Interviewer: The target is a STAS/SEC14 domain-containing protein from Rufibacter: MDPKASLLQHTSLYELNLYPLEQILQLTWLQPPSSKEYETGTLALLETLKQHPLKKLVVDCSNRGNPAPQDLLWLTHRVFPFFCAMEVKYLALVVPQNPDHARNLESCIMTAQVTFLLQFFHTTKDATKWLAQVNEPMESKPMAQVED

The starting design is a 73-residue minibinder: SYRRRRIFEFLMAVIAQVIKDVKSGKMDKEKKEEFIEMLEEKIEELDRRAGRPIFTKEQREKLDRRIEELRNA

Predicted starting complex, target first:
Amino acid sequence: MDPKASLLQHTSLYELNLYPLEQILQLTWLQPPSSKEYETGTLALLETLKQHPLKKLVVDCSNRGNPAPQDLLWLTHRVFPFFCAMEVKYLALVVPQNPDHARNLESCIMTAQVTFLLQFFHTTKDATKWLAQVNEPMESKPMAQVED
Amino acid sequence: SYRRRRIFEFLMAVIAQVIKDVKSGKMDKEKKEEFIEMLEEKIEELDRRAGRPIFTKEQREKLDRRIEELRNA
Repeated sequence: MDPKASLLQHTSLYELNLYPLEQILQLTWLQPPSSKEYETGTLALLETLKQHPLKKLVVDCSNRGNPAPQDLLWLTHRVFPFFCAMEVKYLALVVPQNPDHARNLESCIMTAQVTFLLQFFHTTKDATKWLAQVNEPMESKPMAQVED
Repeated sequence: SYRRRRIFEFLMAVIAQVIKDVKSGKMDKEKKEEFIEMLEEKIEELDRRAGRPIFTKEQREKLDRRIEELRNA
């Protein structure tokens, strides 16, 4: 548990936490949801994003179980466009080491066109480390020279 | 191509699961129709991004057959 989190919502199925220093909004699944429960918790994330328009999101699916394929289509066809409209910049998905889970997610994401960077991680620690790196100042970034 | 095949297989898996949910009573008629609309919108979006039909004739015929099965479930 990160001691710097503000717990915005806690149910038996999920938590919503805001990390003020890191500027992260995090949805954590605590148990596998049904499709209806998945929609409910995901819509709660969207409502929270409206109230706290942060640009870095973490969705921790470590305990979500295997998503139904239709939930993944709903995610990429209805939810991802909302993230784009809210100008989300970074989405970290924390996934179990189940190869079928990762494969289905990857296939579904191939159907989407998004304006944010999406990365997979196996722990929230690695996800937050990545999100911290996107904030590091760059005094200059040399452009790669076009050789031809 | 590998990407086209992965997308095709994913959509077929979606349709198969929705058919199961309709037949088992987990999804009512109104939700079924909303889902069919979402499927068709996604295929149209994929075609638009590609600038042409994304799937082979054989793949599209299989998708159309399964969607029709879903409509009739």

How does it sit?

Designer: Its first two helices lie against a mostly helical patch. Binder Phe10 nestles among target Pro69, Leu72, Leu73, Ser107, Cys108 and Thr111, with salt bridges around the rim. Every structure and outcome here is computed, not measured.

Interviewer: How is predicted binding affected by K42E, in the binder's second helix?

Designer: Positively, so it becomes the running best. Lysine packs against target Leu73, His77 and Thr111, hydrogen-bonding to the Thr111 backbone. Glutamate still touches Leu73 and hydrogen-bonds to both His77 and Thr111. The new histidine bond may explain the gain.

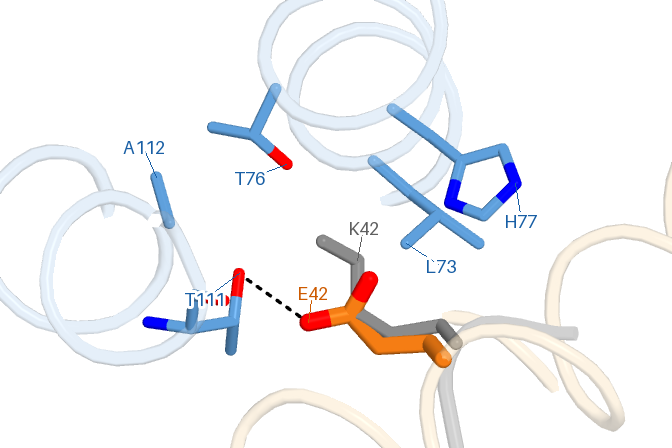
K42E beside target Leu73, His77 and Thr111, with the old side chain gray, the new orange and the target blue. Only one of the repeated predictions is pictured each time, with dashes for its possible hydrogen bonds; the discussion ignores those that don't recur across predictions.

Interviewer: Would you expect E34D, in the same helix, to help engage the target?

Designer: No, it should hinder engagement badly. Glutamate only grazes target Trp74 and Arg78, and the shorter aspartate has no stable partner. Such small contact changes don't explain the drop.

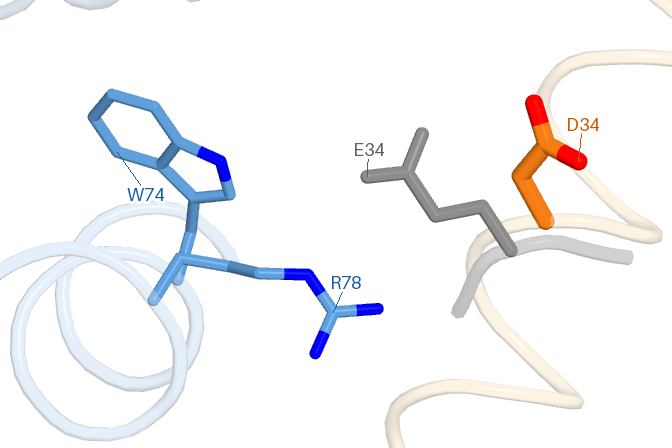
E34D near target Trp74 and Arg78.

Interviewer: Claim: the A13Y variant and the running best bind about equally. True or false?

Designer: False; predicted binding is far worse. Both residues touch target Pro69 from the first helix, but with tyrosine, binder Arg6 loses its bond to the target's Arg103 backbone and binder Gln17 leaves target Gln70. The bulky ring may displace the helix.

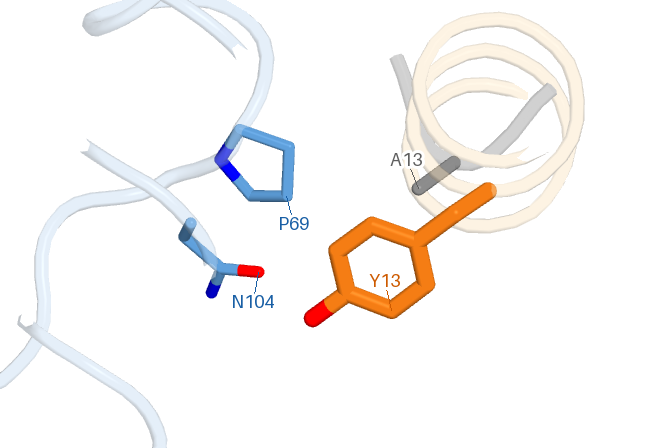
A13Y beside target Pro69 and Asn104.

Interviewer: What do R3V, F10L, V14A and E42L together do to predicted binding?

Designer: They weaken it. Leu10 keeps only target Ser107 and Cys108 from the phenylalanine's pocket, and Ala14 no longer reaches target Leu73. Val3 and Leu42 cannot make their predecessors' side-chain hydrogen bonds. Poorer pocket filling is plausible, but no edit is isolated.

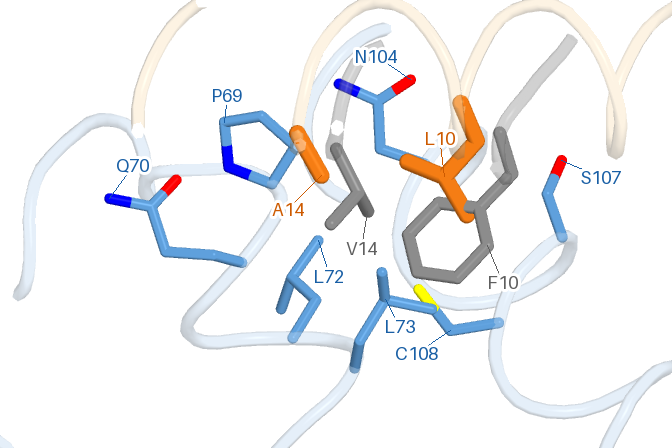
F10L and V14A among target Pro69, Gln70, Leu73, Ser107 and Cys108.

Interviewer: Should R49W help engagement?

Designer: No, it should hinder it. From the second helix, arginine hydrogen-bonds to the backbone of target Thr111 and Ala112. Tryptophan keeps only the packing against target Gln113, suggesting that this edge suits a flexible hydrogen-bond donor.

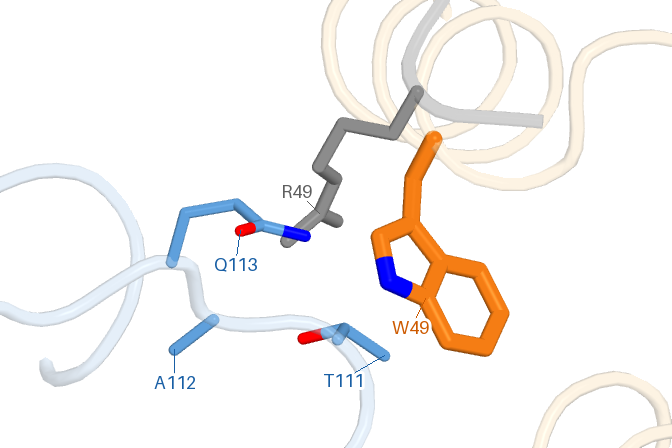
R49W beside target Thr111, Ala112 and Gln113.

Interviewer: True or false: combining R3M, I7K, K31Y and M38S leaves binding about equal.

Designer: False; the prediction is far worse, and the variant cannot be placed reliably. In the running best, Arg3 and Ile7 touch target Met110, Lys31 pairs with target Glu39, and Met38 lies against target Trp74, His77 and Arg78. Disturbing both helices at once may be too much.

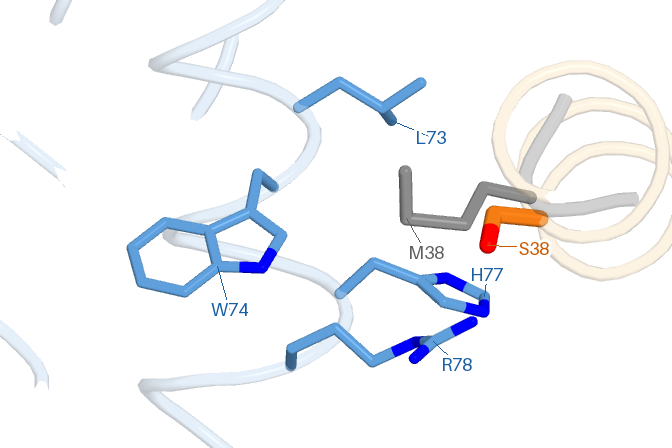
M38S, overlaid on the earlier design's pose, near target Leu73, Trp74, His77 and Arg78.

Interviewer: How does predicted binding respond to Q17R, F35Y, E42K and Q59R?

Designer: Positively, and all are carried forward. Arg17 still packs against target Pro69 and Gln70, and Tyr35 against Gln70. Lys42 recovers its original contacts, binder Met38 regains target Leu73, and Arg59, in the third helix, has no stable target partner. These contacts don't explain the gain, and since glutamate won on its own, the returning lysine cannot be credited.

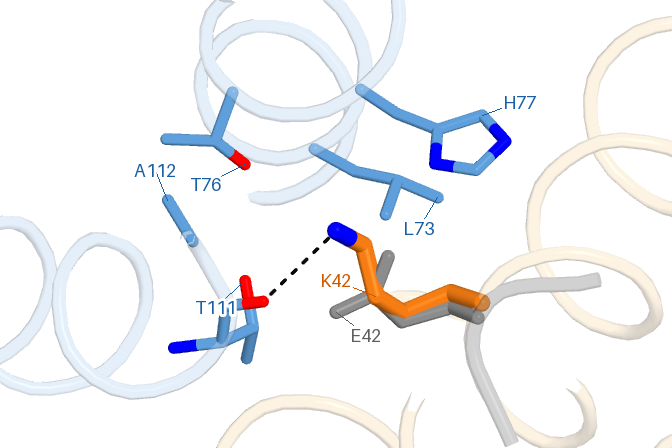
E42K beside target Leu73, His77 and Thr111.

Interviewer: Would you expect L39E, in the second helix, to help?

Designer: No, it should hinder engagement. The binder's leucine rests against target Leu73, which glutamate hardly reaches. A charged group probably makes poor cover for that hydrophobic side chain.

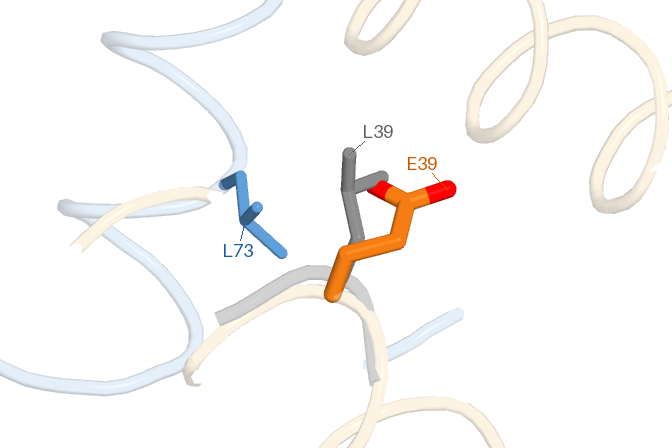
L39E beside target Leu73.

Interviewer: Claim: a variant with R3V, I7Y, V18L and Y35L matches the running best. True?

Designer: False; it is predicted to bind far worse. Val3 and Leu18 keep their predecessors' partners, but Tyr7 trades target Met110 for Cys108, and Leu35 drops away from target Gln70. Binder Phe10 also loses target Ser107. Crowding near the pocket is possible, though blame can't be assigned.

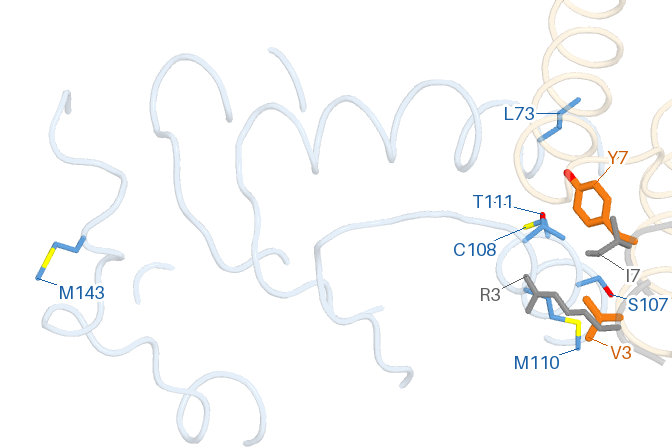
I7Y and R3V near target Cys108, Met110 and Thr111.

Interviewer: How is predicted binding affected by E9W, V14M, R17T and M38D?

Designer: Very negatively. Trp9 forfeits the salt bridge to target Arg103, while Met14 and Thr17 both leave target Gln70. Asp38 gains a salt bridge to target Arg78 but loses target Trp74. The new charge pair apparently cannot offset the combined losses.

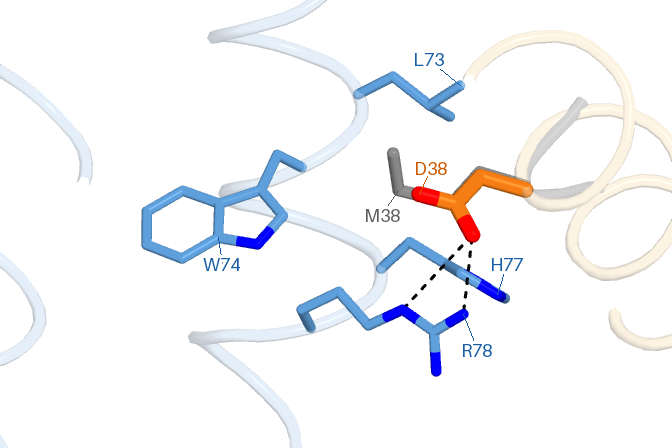
M38D among target Leu73, Trp74, His77 and Arg78.

Interviewer: Should R17Q, E33L, E34D and I54F together help engagement?

Designer: No, predicted engagement seems unaffected, so the running best stays. Gln17 keeps target Pro69 but loses Gln70, while binder Asp34 and Glu37 gain salt bridges to target Arg78. Binder positions 33 and 54 stay off the interface. E34D was costly alone, so its effect seems to depend on context.

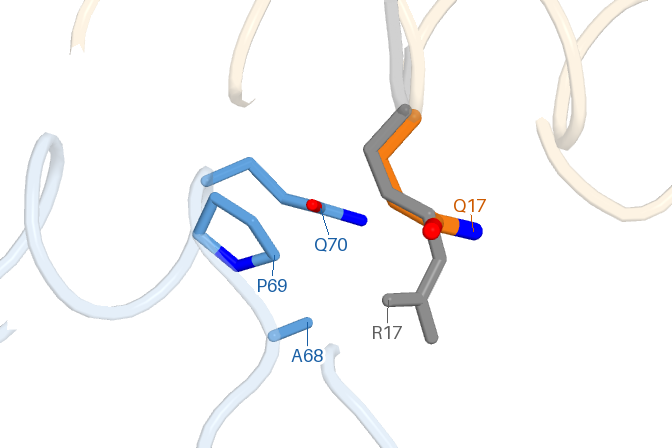
R17Q beside target Ala68, Pro69 and Gln70.

Interviewer: True or false: the L46M variant binds about as well as the running best.

Designer: True in the predictions, and leucine stays. Both side chains pack against target Thr111 from the second helix, as suits similarly sized hydrophobic residues.

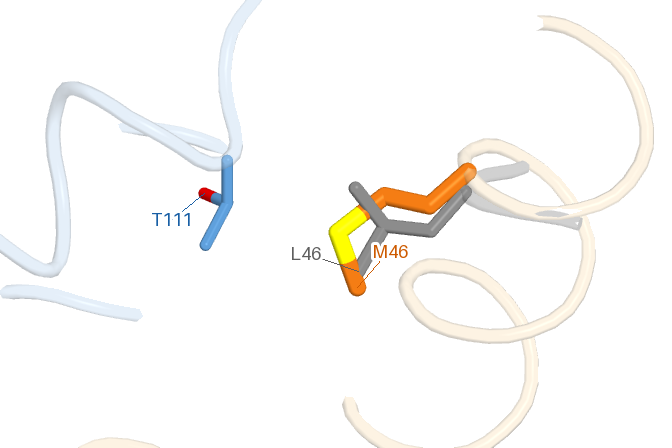
L46M beside target Thr111.

Interviewer: How is predicted binding affected by E41D?

Designer: It isn't, really, and glutamate stays. The shorter aspartate still touches target His77, but loses the hydrogen bond to it and the salt bridge to target Arg78. Those links seem dispensable, perhaps because water competes for them.

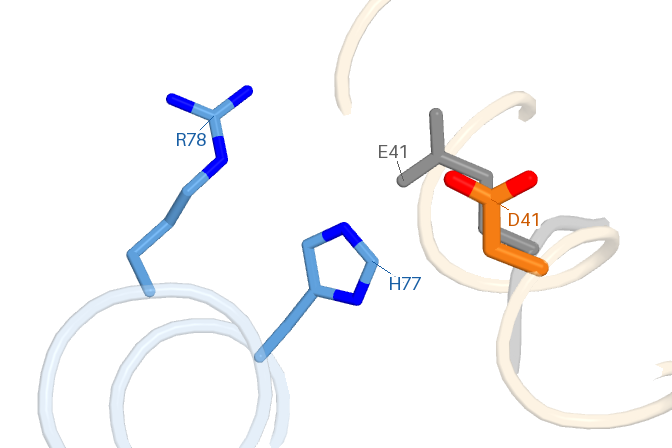
E41D beside target His77 and Arg78.

Interviewer: Would you expect Y2D to help?

Designer: No, predicted engagement is essentially unchanged, so it isn't kept. At the start of the first helix, tyrosine merely brushes target Met110 and aspartate makes no lasting contact, so little seems at stake.

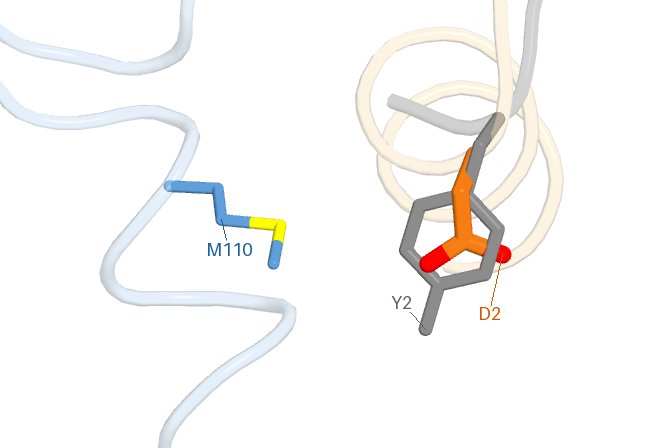
Y2D near target Met110.

Interviewer: Claim: I7W, F10M, R17Y and E41D together leave binding about equal. True or false?

Designer: False; predicted binding is far worse. Met10 retains only target Leu73 and Cys108 from the pocket. Trp7 hydrogen-bonds to target Thr111 but leaves Met110, Tyr17 loses target Gln70, and Asp41 loses target Arg78. E41D was harmless alone, which points toward the first-helix edits as a group.

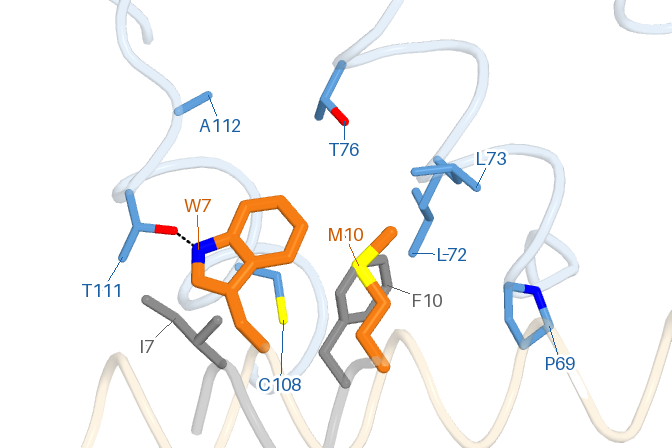
F10M and I7W among target Pro69, Leu72, Leu73, Cys108 and Thr111.

Interviewer: What does L46Y do to predicted binding?

Designer: It weakens it. Tyrosine keeps leucine's packing against target Thr111 and adds a backbone hydrogen bond there, so the contacts don't explain the loss. Since methionine was tolerated, a rigid ring may simply fit less well.

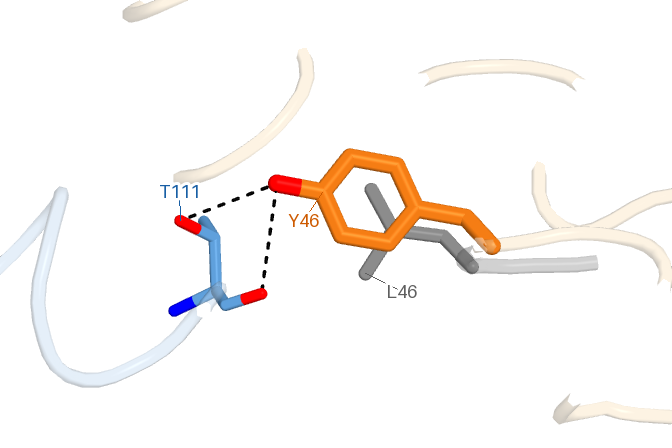
L46Y beside target Thr111.

Interviewer: Which design comes out best overall?

Designer: The one from trial 7: SYRRRRIFEFLMAVIARVIKDVKSGKMDKEKKEEYIEMLEEKIEELDRRAGRPIFTKERREKLDRRIEELRNA

It differs from the start by Q17R, F35Y and Q59R, with K42E having been reversed. Its predicted binding is far better than the start's, and its modelled interface is confident.

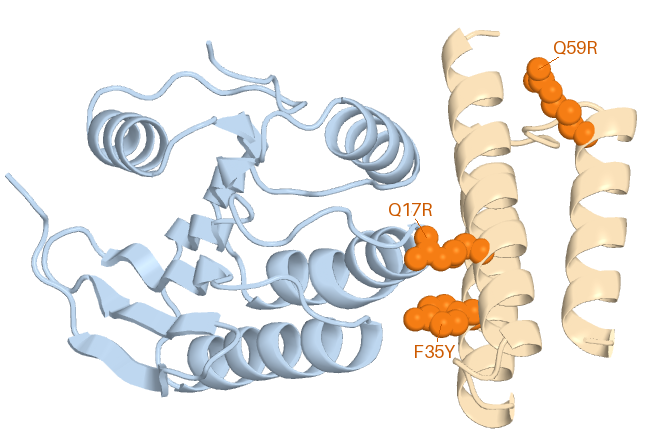
The final complex, with the target pale blue, the binder pale orange and side chains that differ from the start as orange spheres.

Interviewer: So what does this target want from a binder?

Designer: The predictions favor a snug hydrophobic center. That means binder Phe10 in the pocket, Ile7 against target Met110 and Thr111, and Val14, Met38 and Leu39 around target Leu73. Evidence for Leu39 comes from a single edit, and for the others only from combined edits. Binder position 13 prefers alanine to a bulky ring, and position 46 takes leucine or methionine.

At the rim, they favor binder Arg49 bonding to the target backbone, and Arg17 and Tyr35 by target Gln70, though these last two improved the design only in a package with other edits. Lysine and glutamate each appear in improved designs at binder position 42, while positions 2 and 41 tolerate aspartate.

They argue against large aromatics at binder positions 13, 46 and 49, and possibly 7, and against an acid at 39. Shortening Glu34 is risky, and an added salt bridge or hydrogen bond does not by itself promise better predicted binding.